Side-chain swaps in an antibody Fv against a Flavobacterium VanZ-like protein

The target was a VanZ-like protein from Flavobacterium, or possibly one domain of it. Its site was mostly helical, with a stretch of small and hydrophobic residues and a lysine-rich segment near the C-terminus.

Target sequence: MKINVLIFLWSVSLVSQTDIKQDKLAHFGAGALVSSLSYAVIYKHTKNAPKSLLYSTACAFLVGTAKEVYDIKHGKEGFGAEDLLVTTFGGFMTSSVITITIKDKGKRKQLEKIEQLKKKSSRP

Starting Fv: VH: EVQLVESGGGLVKPGGSLRLSCAASGYTIDGYVMHWVRQAPGKGLEWIGYIFPAFDLKHYNEKFKTRFTISVDKAKNSAYLQMNSLRAEDTAVYYCTRSSVFPPYLDYWGQGTLVTVSS VL: DIQMTQSPSSLSASVGDRVTITCRASEDIGFLLAWYQQKPGKVPKLLIYDDDTLYTGVPSRFSGTGSGTDYTLTISSLQPEDVATYFCQQLFILPLTFGQGTKLEIK

Here is the predicted structure of the unmutated complex.
Amino acid sequence: MKINVLIFLWSVSLVSQTDIKQDKLAHFGAGALVSSLSYAVIYKHTKNAPKSLLYSTACAFLVGTAKEVYDIKHGKEGFGAEDLLVTTFGGFMTSSVITITIKDKGKRKQLEKIEQLKKKSSRP
Amino acid sequence: EVQLVESGGGLVKPGGSLRLSCAASGYTIDGYVMHWVRQAPGKGLEWIGYIFPAFDLKHYNEKFKTRFTISVDKAKNSAYLQMNSLRAEDTAVYYCTRSSVFPPYLDYWGQGTLVTVSS
Amino acid sequence: DIQMTQSPSSLSASVGDRVTITCRASEDIGFLLAWYQQKPGKVPKLLIYDDDTLYTGVPSRFSGTGSGTDYTLTISSLQPEDVATYFCQQLFILPLTFGQGTKLEIK
């Protein structure tokens, strides 16, 4: 499951190396930050990874929308749908990585525990 | 080669102010998160806060929120920690340190700058 | 805030010993934990992140494991250069918090 983390890190690194895409890096990073922060809060209270993924992605979308409304009021000529999509995608990718990490590592730890219990129960 | 160099530490009286600088080289600070962490002499590590320069997103430990301010100058590739209303318990080595946006593990550290708050 | 409690606070061991340091979080941190090494007079250095991922350039004698609230750093065969204070840090929720440190010495 580290492949998704590598793809995420590679994508962020690639975007940061192009001057034309500095704005997109900022939106992606902002979405990732908002989602990771909200994920932690939601997961702390719900212990439900699917809800945490859904609601943290929604938080990134709401922040991205608010940013675009602010930009329009301060002189931007149109709603930046691409910027909103990049912010929301950054949030979704980050929350997906967190969800996969918790689920995958949790399953491995449970399997290790079951193997230990099987060893105990097989003793004469 | 990624390097972080802190400066601006020194001796200051209680109630005083001090501005720390963190000069980054070997990378552009816009794509990473810059943290401030302190360590009192002989003590453990304490997280102060961070900034994501590309979006000017800041978060502070509540303990410092009213007295400390983090900022950046992207043109100088540098971050700053403004410390006001300093107290004796603020005596520590102050580090700037870097992480990716997620997860926030601290992969590069400066050498630290000592701040001493004493009468 | 999530409190991180390390044990032991200090320990002494012989070269070649297996050393184990534990870190307990006050809440589930979802494997989002890092370990740092601080040698005397030096700055902290990242050893392990995300519970069990070894940072680049870190010797393979270091390993991490854990789940939920309980995490462990292991040095499989202690070397003289491993004299340091070791800190855990949770990466899950702000404020980021560190354990109080474990000072490791050679007998």

Numbering runs sequentially along each chain, without an antibody numbering scheme. Binder residues are labelled heavy or light, and all others belong to the target. All structures and effects came from computation, and none was measured in an experiment.

In the starting design, heavy CDR-H2 and CDR-H3 gathered around target Leu33, light CDR-L3 covered Leu37 through Tyr43, and light CDR-L1 and CDR-L2 reached Lys105 and Lys109. This design served as the current lead until a candidate outscored it.

(1) Heavy F52Q/L57I/H59W changed three CDR-H2 residues. Heavy Phe52 had rested on target Gly29 and Leu33, heavy Leu57 on Ala30 and Leu33, and heavy His59 on Leu37. The candidate scored below the current lead and was dropped. It could not be placed reliably on the target. Trading an aromatic ring for a polar amide over a nonpolar surface may have been costly, but the three swaps were not separated.

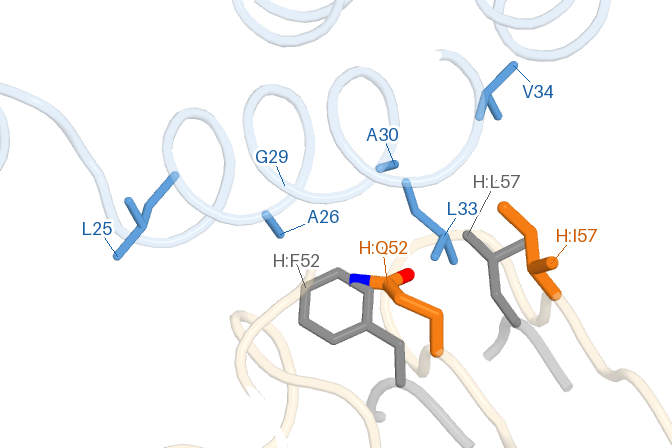
Heavy L57I and F52Q near target Gly29, Ala30 and Leu33, with old side chains in gray, new ones in orange and target residues in blue. Here and below, any dashes link polar atoms that lie close in one sampled model; the description keeps to bonds found in a majority of the models.

(2) Heavy F102P replaced a CDR-H3 phenylalanine that lay against target Ser36, Thr94 and Ile98. The predicted effect was strongly negative, and the current lead stayed. No dependable binding mode emerged. Proline probably lacked the reach of a ring that bridged two helical segments distant in sequence.

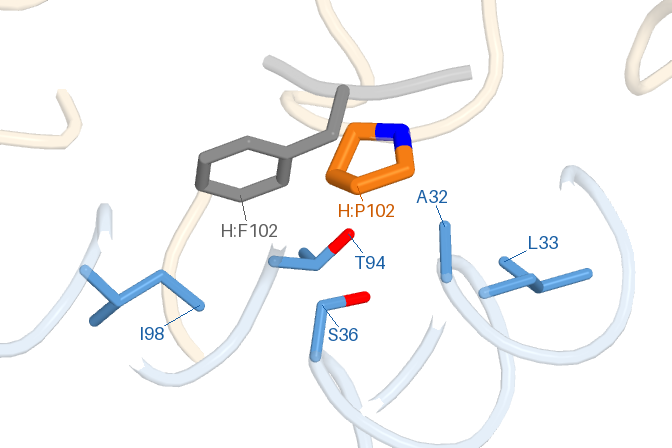
Heavy F102P with target Ser36, Thr94 and Ile98.

(3) Heavy G31D put an acid in CDR-H1, where glycine had made no consistent contact with the target. The swap was expected to hurt and was not kept. The modelled complex was uncertain, and the contacts offered no explanation, although the loop may have relied on glycine's flexibility.

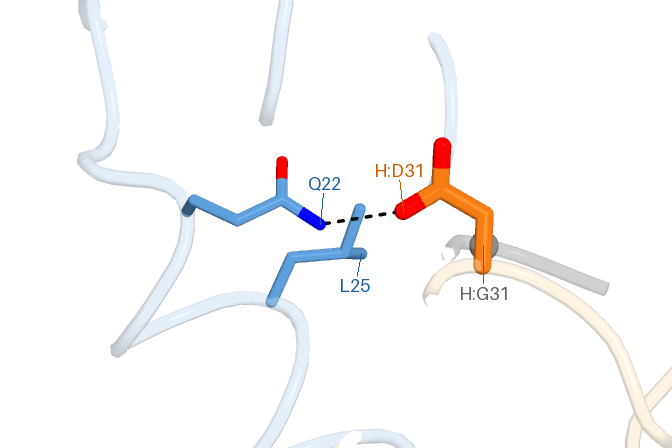
Heavy G31D near target Gln22 and Leu25.

(4) Light I93W enlarged a CDR-L3 residue that sat on target Ala40 and Val41. This candidate was predicted to bind much more weakly and was set aside. Its position on the target was unresolved. A broad, rigid indole was plausibly too large for a spot that had held an aliphatic side chain.

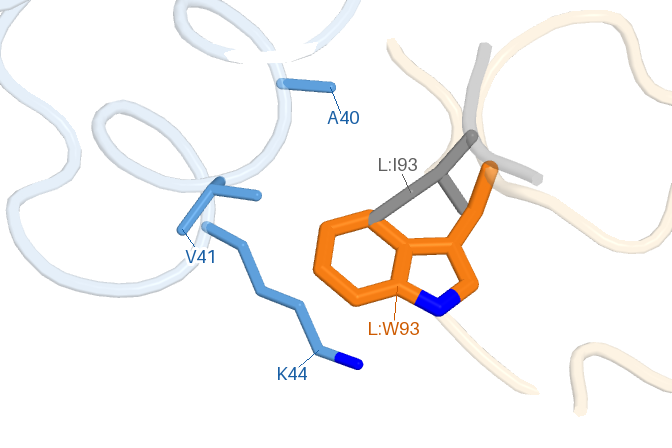
Light I93W with target Ala40, Val41 and Lys44.

(5) Light F92N exchanged the neighbouring phenylalanine, which touched target Ala40 and Tyr43, for a small amide. It scored far below the current lead and was discarded. No new contacts could be assigned with confidence. Asparagine presumably covered too little of the surface that the ring had buried.

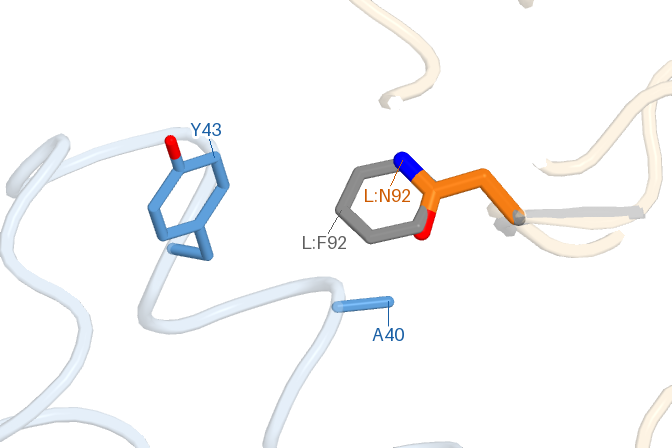
Light F92N, laid onto the earlier design's pose, with target Ala40 and Tyr43.

(6) Light F92L put leucine in place of the same ring over target Ala40 and Tyr43. The predicted effect was again strongly negative, so phenylalanine remained. The model gave no trustworthy arrangement. Since leucine is also hydrophobic, the position appeared to need the size or flat shape of an aromatic ring.

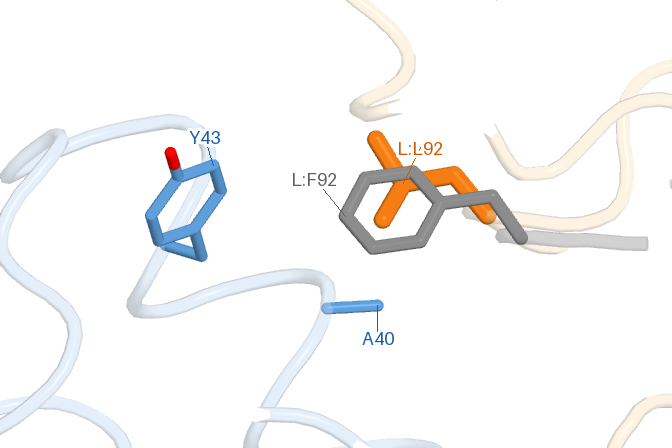
Light F92L beside target Ala40 and Tyr43.

(7) Heavy V33W introduced tryptophan in CDR-H1, where valine had no lasting target contact. The swap was expected to hurt considerably and was rejected. The Fv could not be positioned with any certainty. Lost contacts did not account for this, but the indole may have crowded neighbouring loops or the target helix.

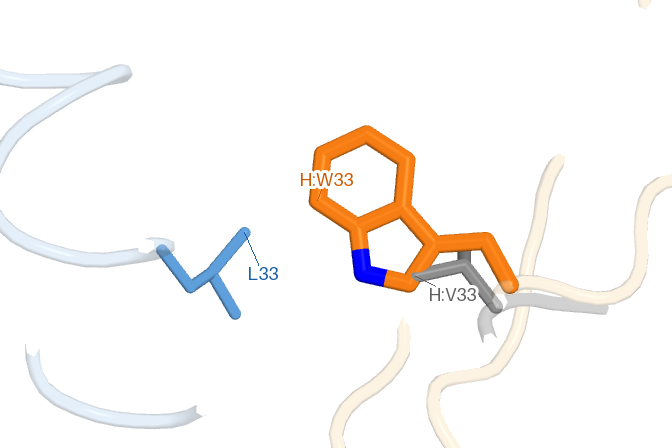
Heavy V33W near target Leu33.

(8) Light I93L replaced the isoleucine on target Ala40 and Val41 with its isomer. The candidate was predicted to bind more tightly and became the current lead. Light Leu93 kept both contacts and also lay against Lys44. Moving the branch one carbon outward probably let it extend along the helix without the bulk of tryptophan.

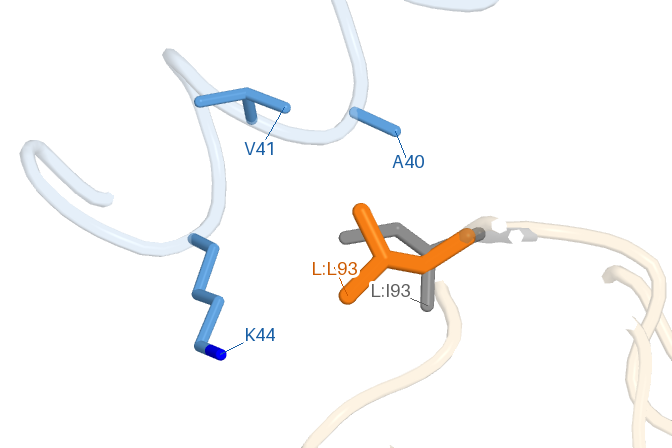
Light I93L with target Ala40, Val41 and Lys44.

(9) Heavy P103Y altered a CDR-H3 proline that only grazed target Asn4. It scored far below the current lead and was not retained. The complex was poorly defined, and so marginal a contact did not explain the loss. Proline may have held the loop in a shape that presented the adjacent heavy Phe102.

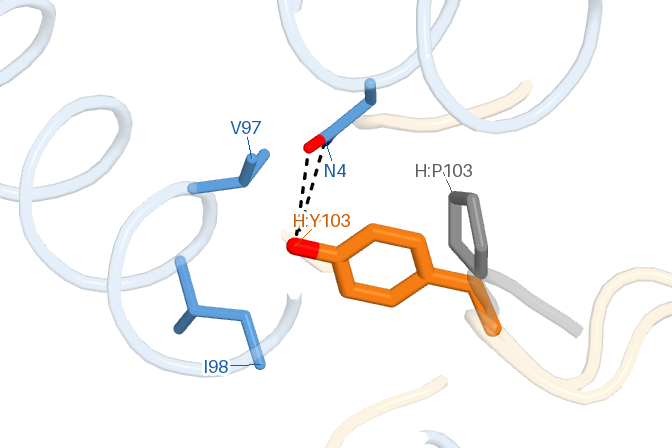
Heavy P103Y near target Asn4, Val97 and Ile98.

(10) Heavy F102G removed the side chain that met target Ser36, Thr94 and Ile98. Binding was predicted to be much weaker, and the swap was dropped. No reliable placement was found. Glycine loosens a backbone whereas proline stiffens it, so the large penalty for both pointed to the missing ring as the common cause.

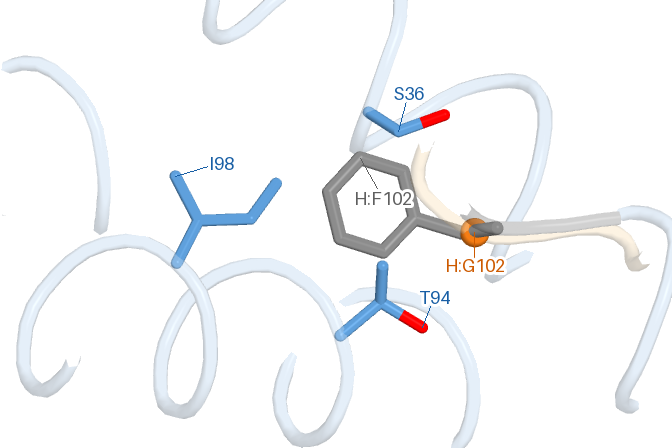
Heavy F102G with target Ser36, Thr94 and Ile98.

(11) Light F92Y added a hydroxyl to the ring on target Ala40 and Tyr43. The candidate scored about level with the current lead, which was kept. Light Tyr92 stayed on Ala40 and hydrogen-bonded to the backbone of Ala40 and Lys44, but no longer rested on Tyr43. Elsewhere, light Asp52 gained a salt bridge to Arg108 and heavy Leu57 lost Ala30. Gains and losses apparently cancelled, and the tolerance for tyrosine supported the need for a ring.

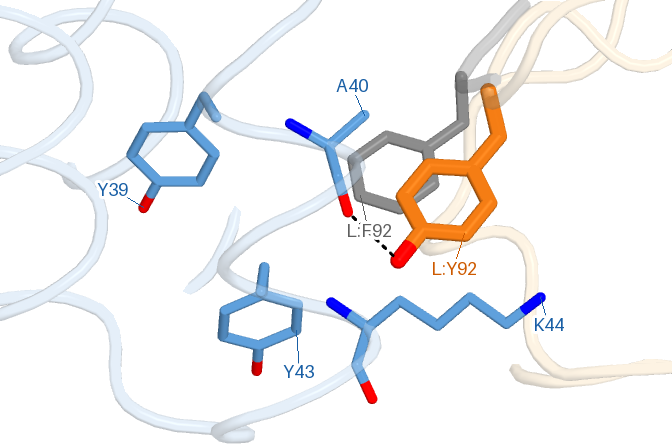
Light F92Y with target Ala40, Tyr43 and Lys44.

(12) Light L93N put an amide where leucine touched target Ala40, Val41 and Lys44. The predicted effect was strongly negative, and leucine was retained. The variant's contacts could not be established. Asparagine resembles leucine in outline, so its polarity was the likely problem on this largely nonpolar patch.

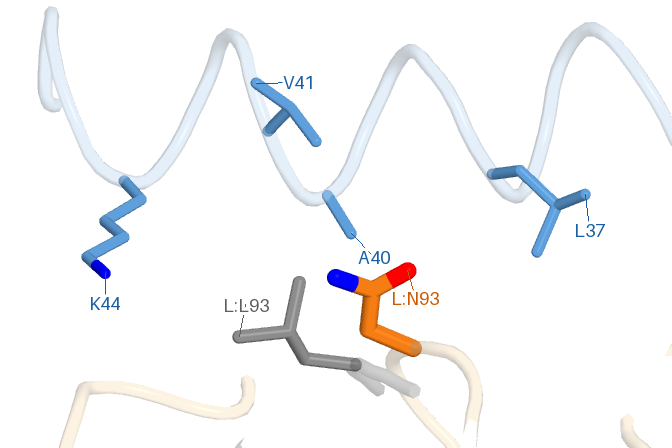
Light L93N with target Ala40, Val41 and Lys44.

(13) Heavy Y32F/Y50W was combined with light F31W. Heavy Tyr32 had no regular target contact, heavy Tyr50 leaned on Leu33, and light Phe31 lay along Ile102, Lys105, Gly106 and Lys109. Together the swaps were expected to hurt, and none was kept. The binding mode was unclear. Either tryptophan might have overfilled its space, though no single swap could be blamed.

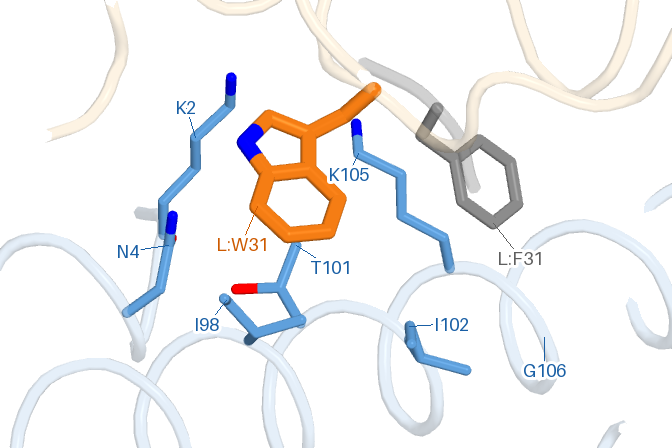
Light F31W near target Ile102, Lys105 and Gly106.

(14) Heavy Y32F was paired with light D50G/D51H. Heavy Tyr32 made no stable target contact. In CDR-L2, light Asp50 hydrogen-bonded to Asn4 and had a backbone hydrogen bond with Lys105, while light Asp51 only brushed Lys105 and Lys109. The candidate scored far below the current lead and was abandoned. Its modelled position was unreliable. Removing two acids beside a basic segment was a plausible cause, but their effect was not separated from that of heavy Y32F.

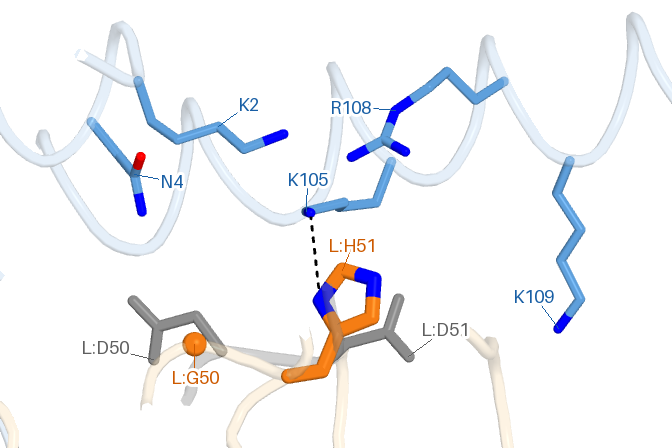
Light D50G/D51H near target Asn4, Lys105 and Lys109.

(15) Heavy V101P changed a CDR-H3 valine that, in the current lead, sat on target Gly29 and Ala32. The candidate was predicted to bind much more tightly and became the current lead. Heavy Pro101 lay against Gly29 and Leu33. Around it, heavy Val33 gained Leu33, heavy Phe52 gained Ala26, heavy Phe55 traded Ala26 for Val63, and heavy Leu57 lost Ala30 and Leu33. The compact ring probably fitted the flat spot at Gly29 and stiffened the loop, reseating the heavy chain on the helix.

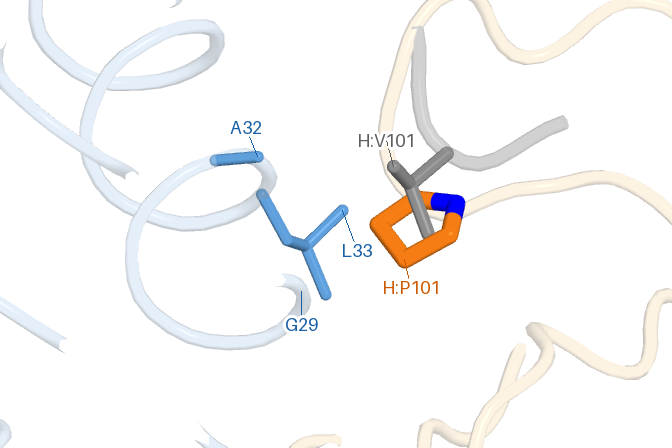
Heavy V101P with target Gly29, Ala32 and Leu33.

(16) Heavy F55E placed an acid in CDR-H2, where phenylalanine contacted target His27, Ala30, Val63 and Lys67. The predicted effect was negative, and the current lead stood. Heavy Glu55 formed a salt bridge with Lys67 and touched Ala26 and Ala30, but no longer reached His27 or Val63. Heavy Ala54, heavy Leu57 and light Phe31 picked up Ala26, Ala30 and Ile102, respectively. These gains apparently did not repay the loss of the ring and the cost of drawing a charge out of water.

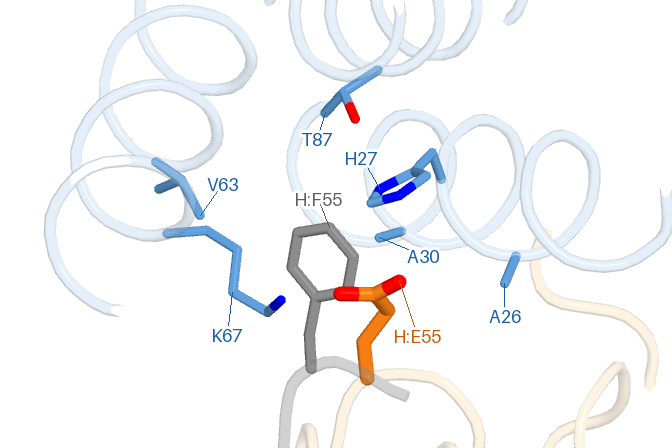
Heavy F55E with target His27, Ala30, Val63 and Lys67.

(17) Heavy Y50N/F52Y was combined with light G30L. Heavy Tyr50 had touched target Leu33, heavy Phe52 had covered Ala26, Gly29, Ala30 and Leu33, and light Gly30 had only skimmed Thr101 and Ile102. The candidate scored above the current lead and replaced it. Heavy Asn50 made no persistent target contact. Heavy Tyr52 stayed on Gly29, Ala30 and Leu33 while hydrogen-bonding to the backbone of Ala26 and Ala30. Light Leu30 bridged Tyr43 and Ile102, and light Asp52 gained a salt bridge to Arg108. The new hydrogen bonds and nonpolar contacts were both plausible contributors, but no swap was tested alone.

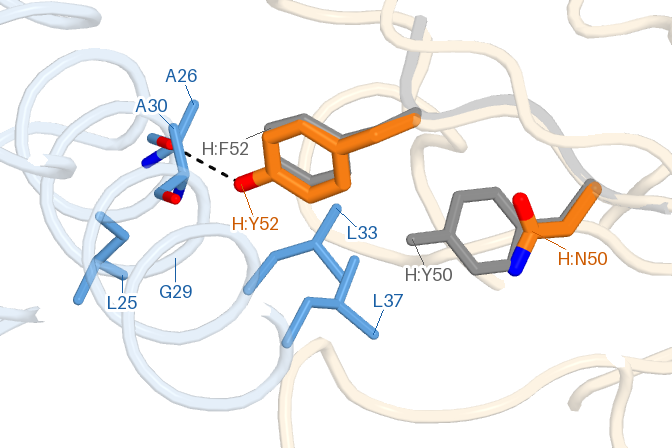
Heavy F52Y and Y50N near target Ala26, Gly29, Ala30 and Leu33.

The best design overall carried heavy Y50N/F52Y/V101P and light G30L/I93L. It was predicted to bind much more tightly than the starting Fv, and its interface was modelled with confidence.

Final Fv: VH: EVQLVESGGGLVKPGGSLRLSCAASGYTIDGYVMHWVRQAPGKGLEWIGNIYPAFDLKHYNEKFKTRFTISVDKAKNSAYLQMNSLRAEDTAVYYCTRSSPFPPYLDYWGQGTLVTVSS VL: DIQMTQSPSSLSASVGDRVTITCRASEDILFLLAWYQQKPGKVPKLLIYDDDTLYTGVPSRFSGTGSGTDYTLTISSLQPEDVATYFCQQLFLLPLTFGQGTKLEIK

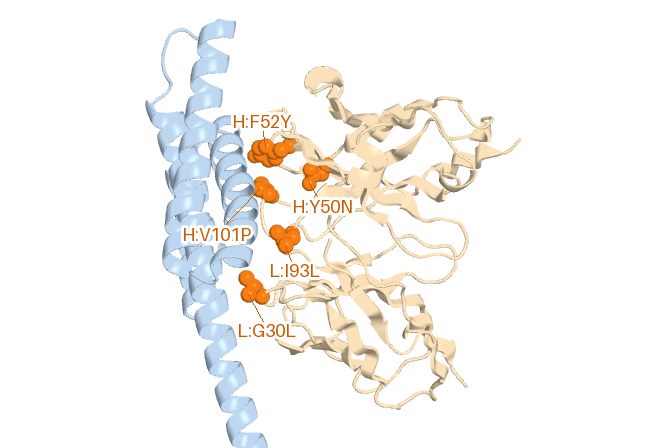
The whole final complex, with the target in pale blue, the binder in pale orange and side chains that differ from the start as orange spheres.

Against this target, the predictions favored closely fitted, largely nonpolar side chains along the helical stretch from Ala26 to Lys44. They favored proline at heavy 101 over Gly29 and Leu33, and leucine at light 93 over Ala40, Val41 and Lys44. Aromatic rings were preferred at three places: phenylalanine at heavy 102 against Ser36, Thr94 and Ile98, phenylalanine at heavy 55 near Val63 and Lys67, and phenylalanine or tyrosine at light 92 over Ala40. Tyrosine at heavy 52, asparagine at heavy 50 and leucine at light 30 were supported only as a set. On the basic segment, the favored design kept light Phe31 and the aspartates at light 50 to 52, which met Lys105, Arg108 and Lys109.

The predictions disfavored shrinking the rings at heavy 102 and light 92, putting an amide at light 93, and trading heavy Phe55 for a salt bridge. Every candidate that introduced tryptophan scored lower, as did the one that removed two CDR-L2 acids alongside another swap. Heavy Gly31, Val33 and Pro103 were better left alone than given the larger residues tried, even though they had little or no target contact at the time.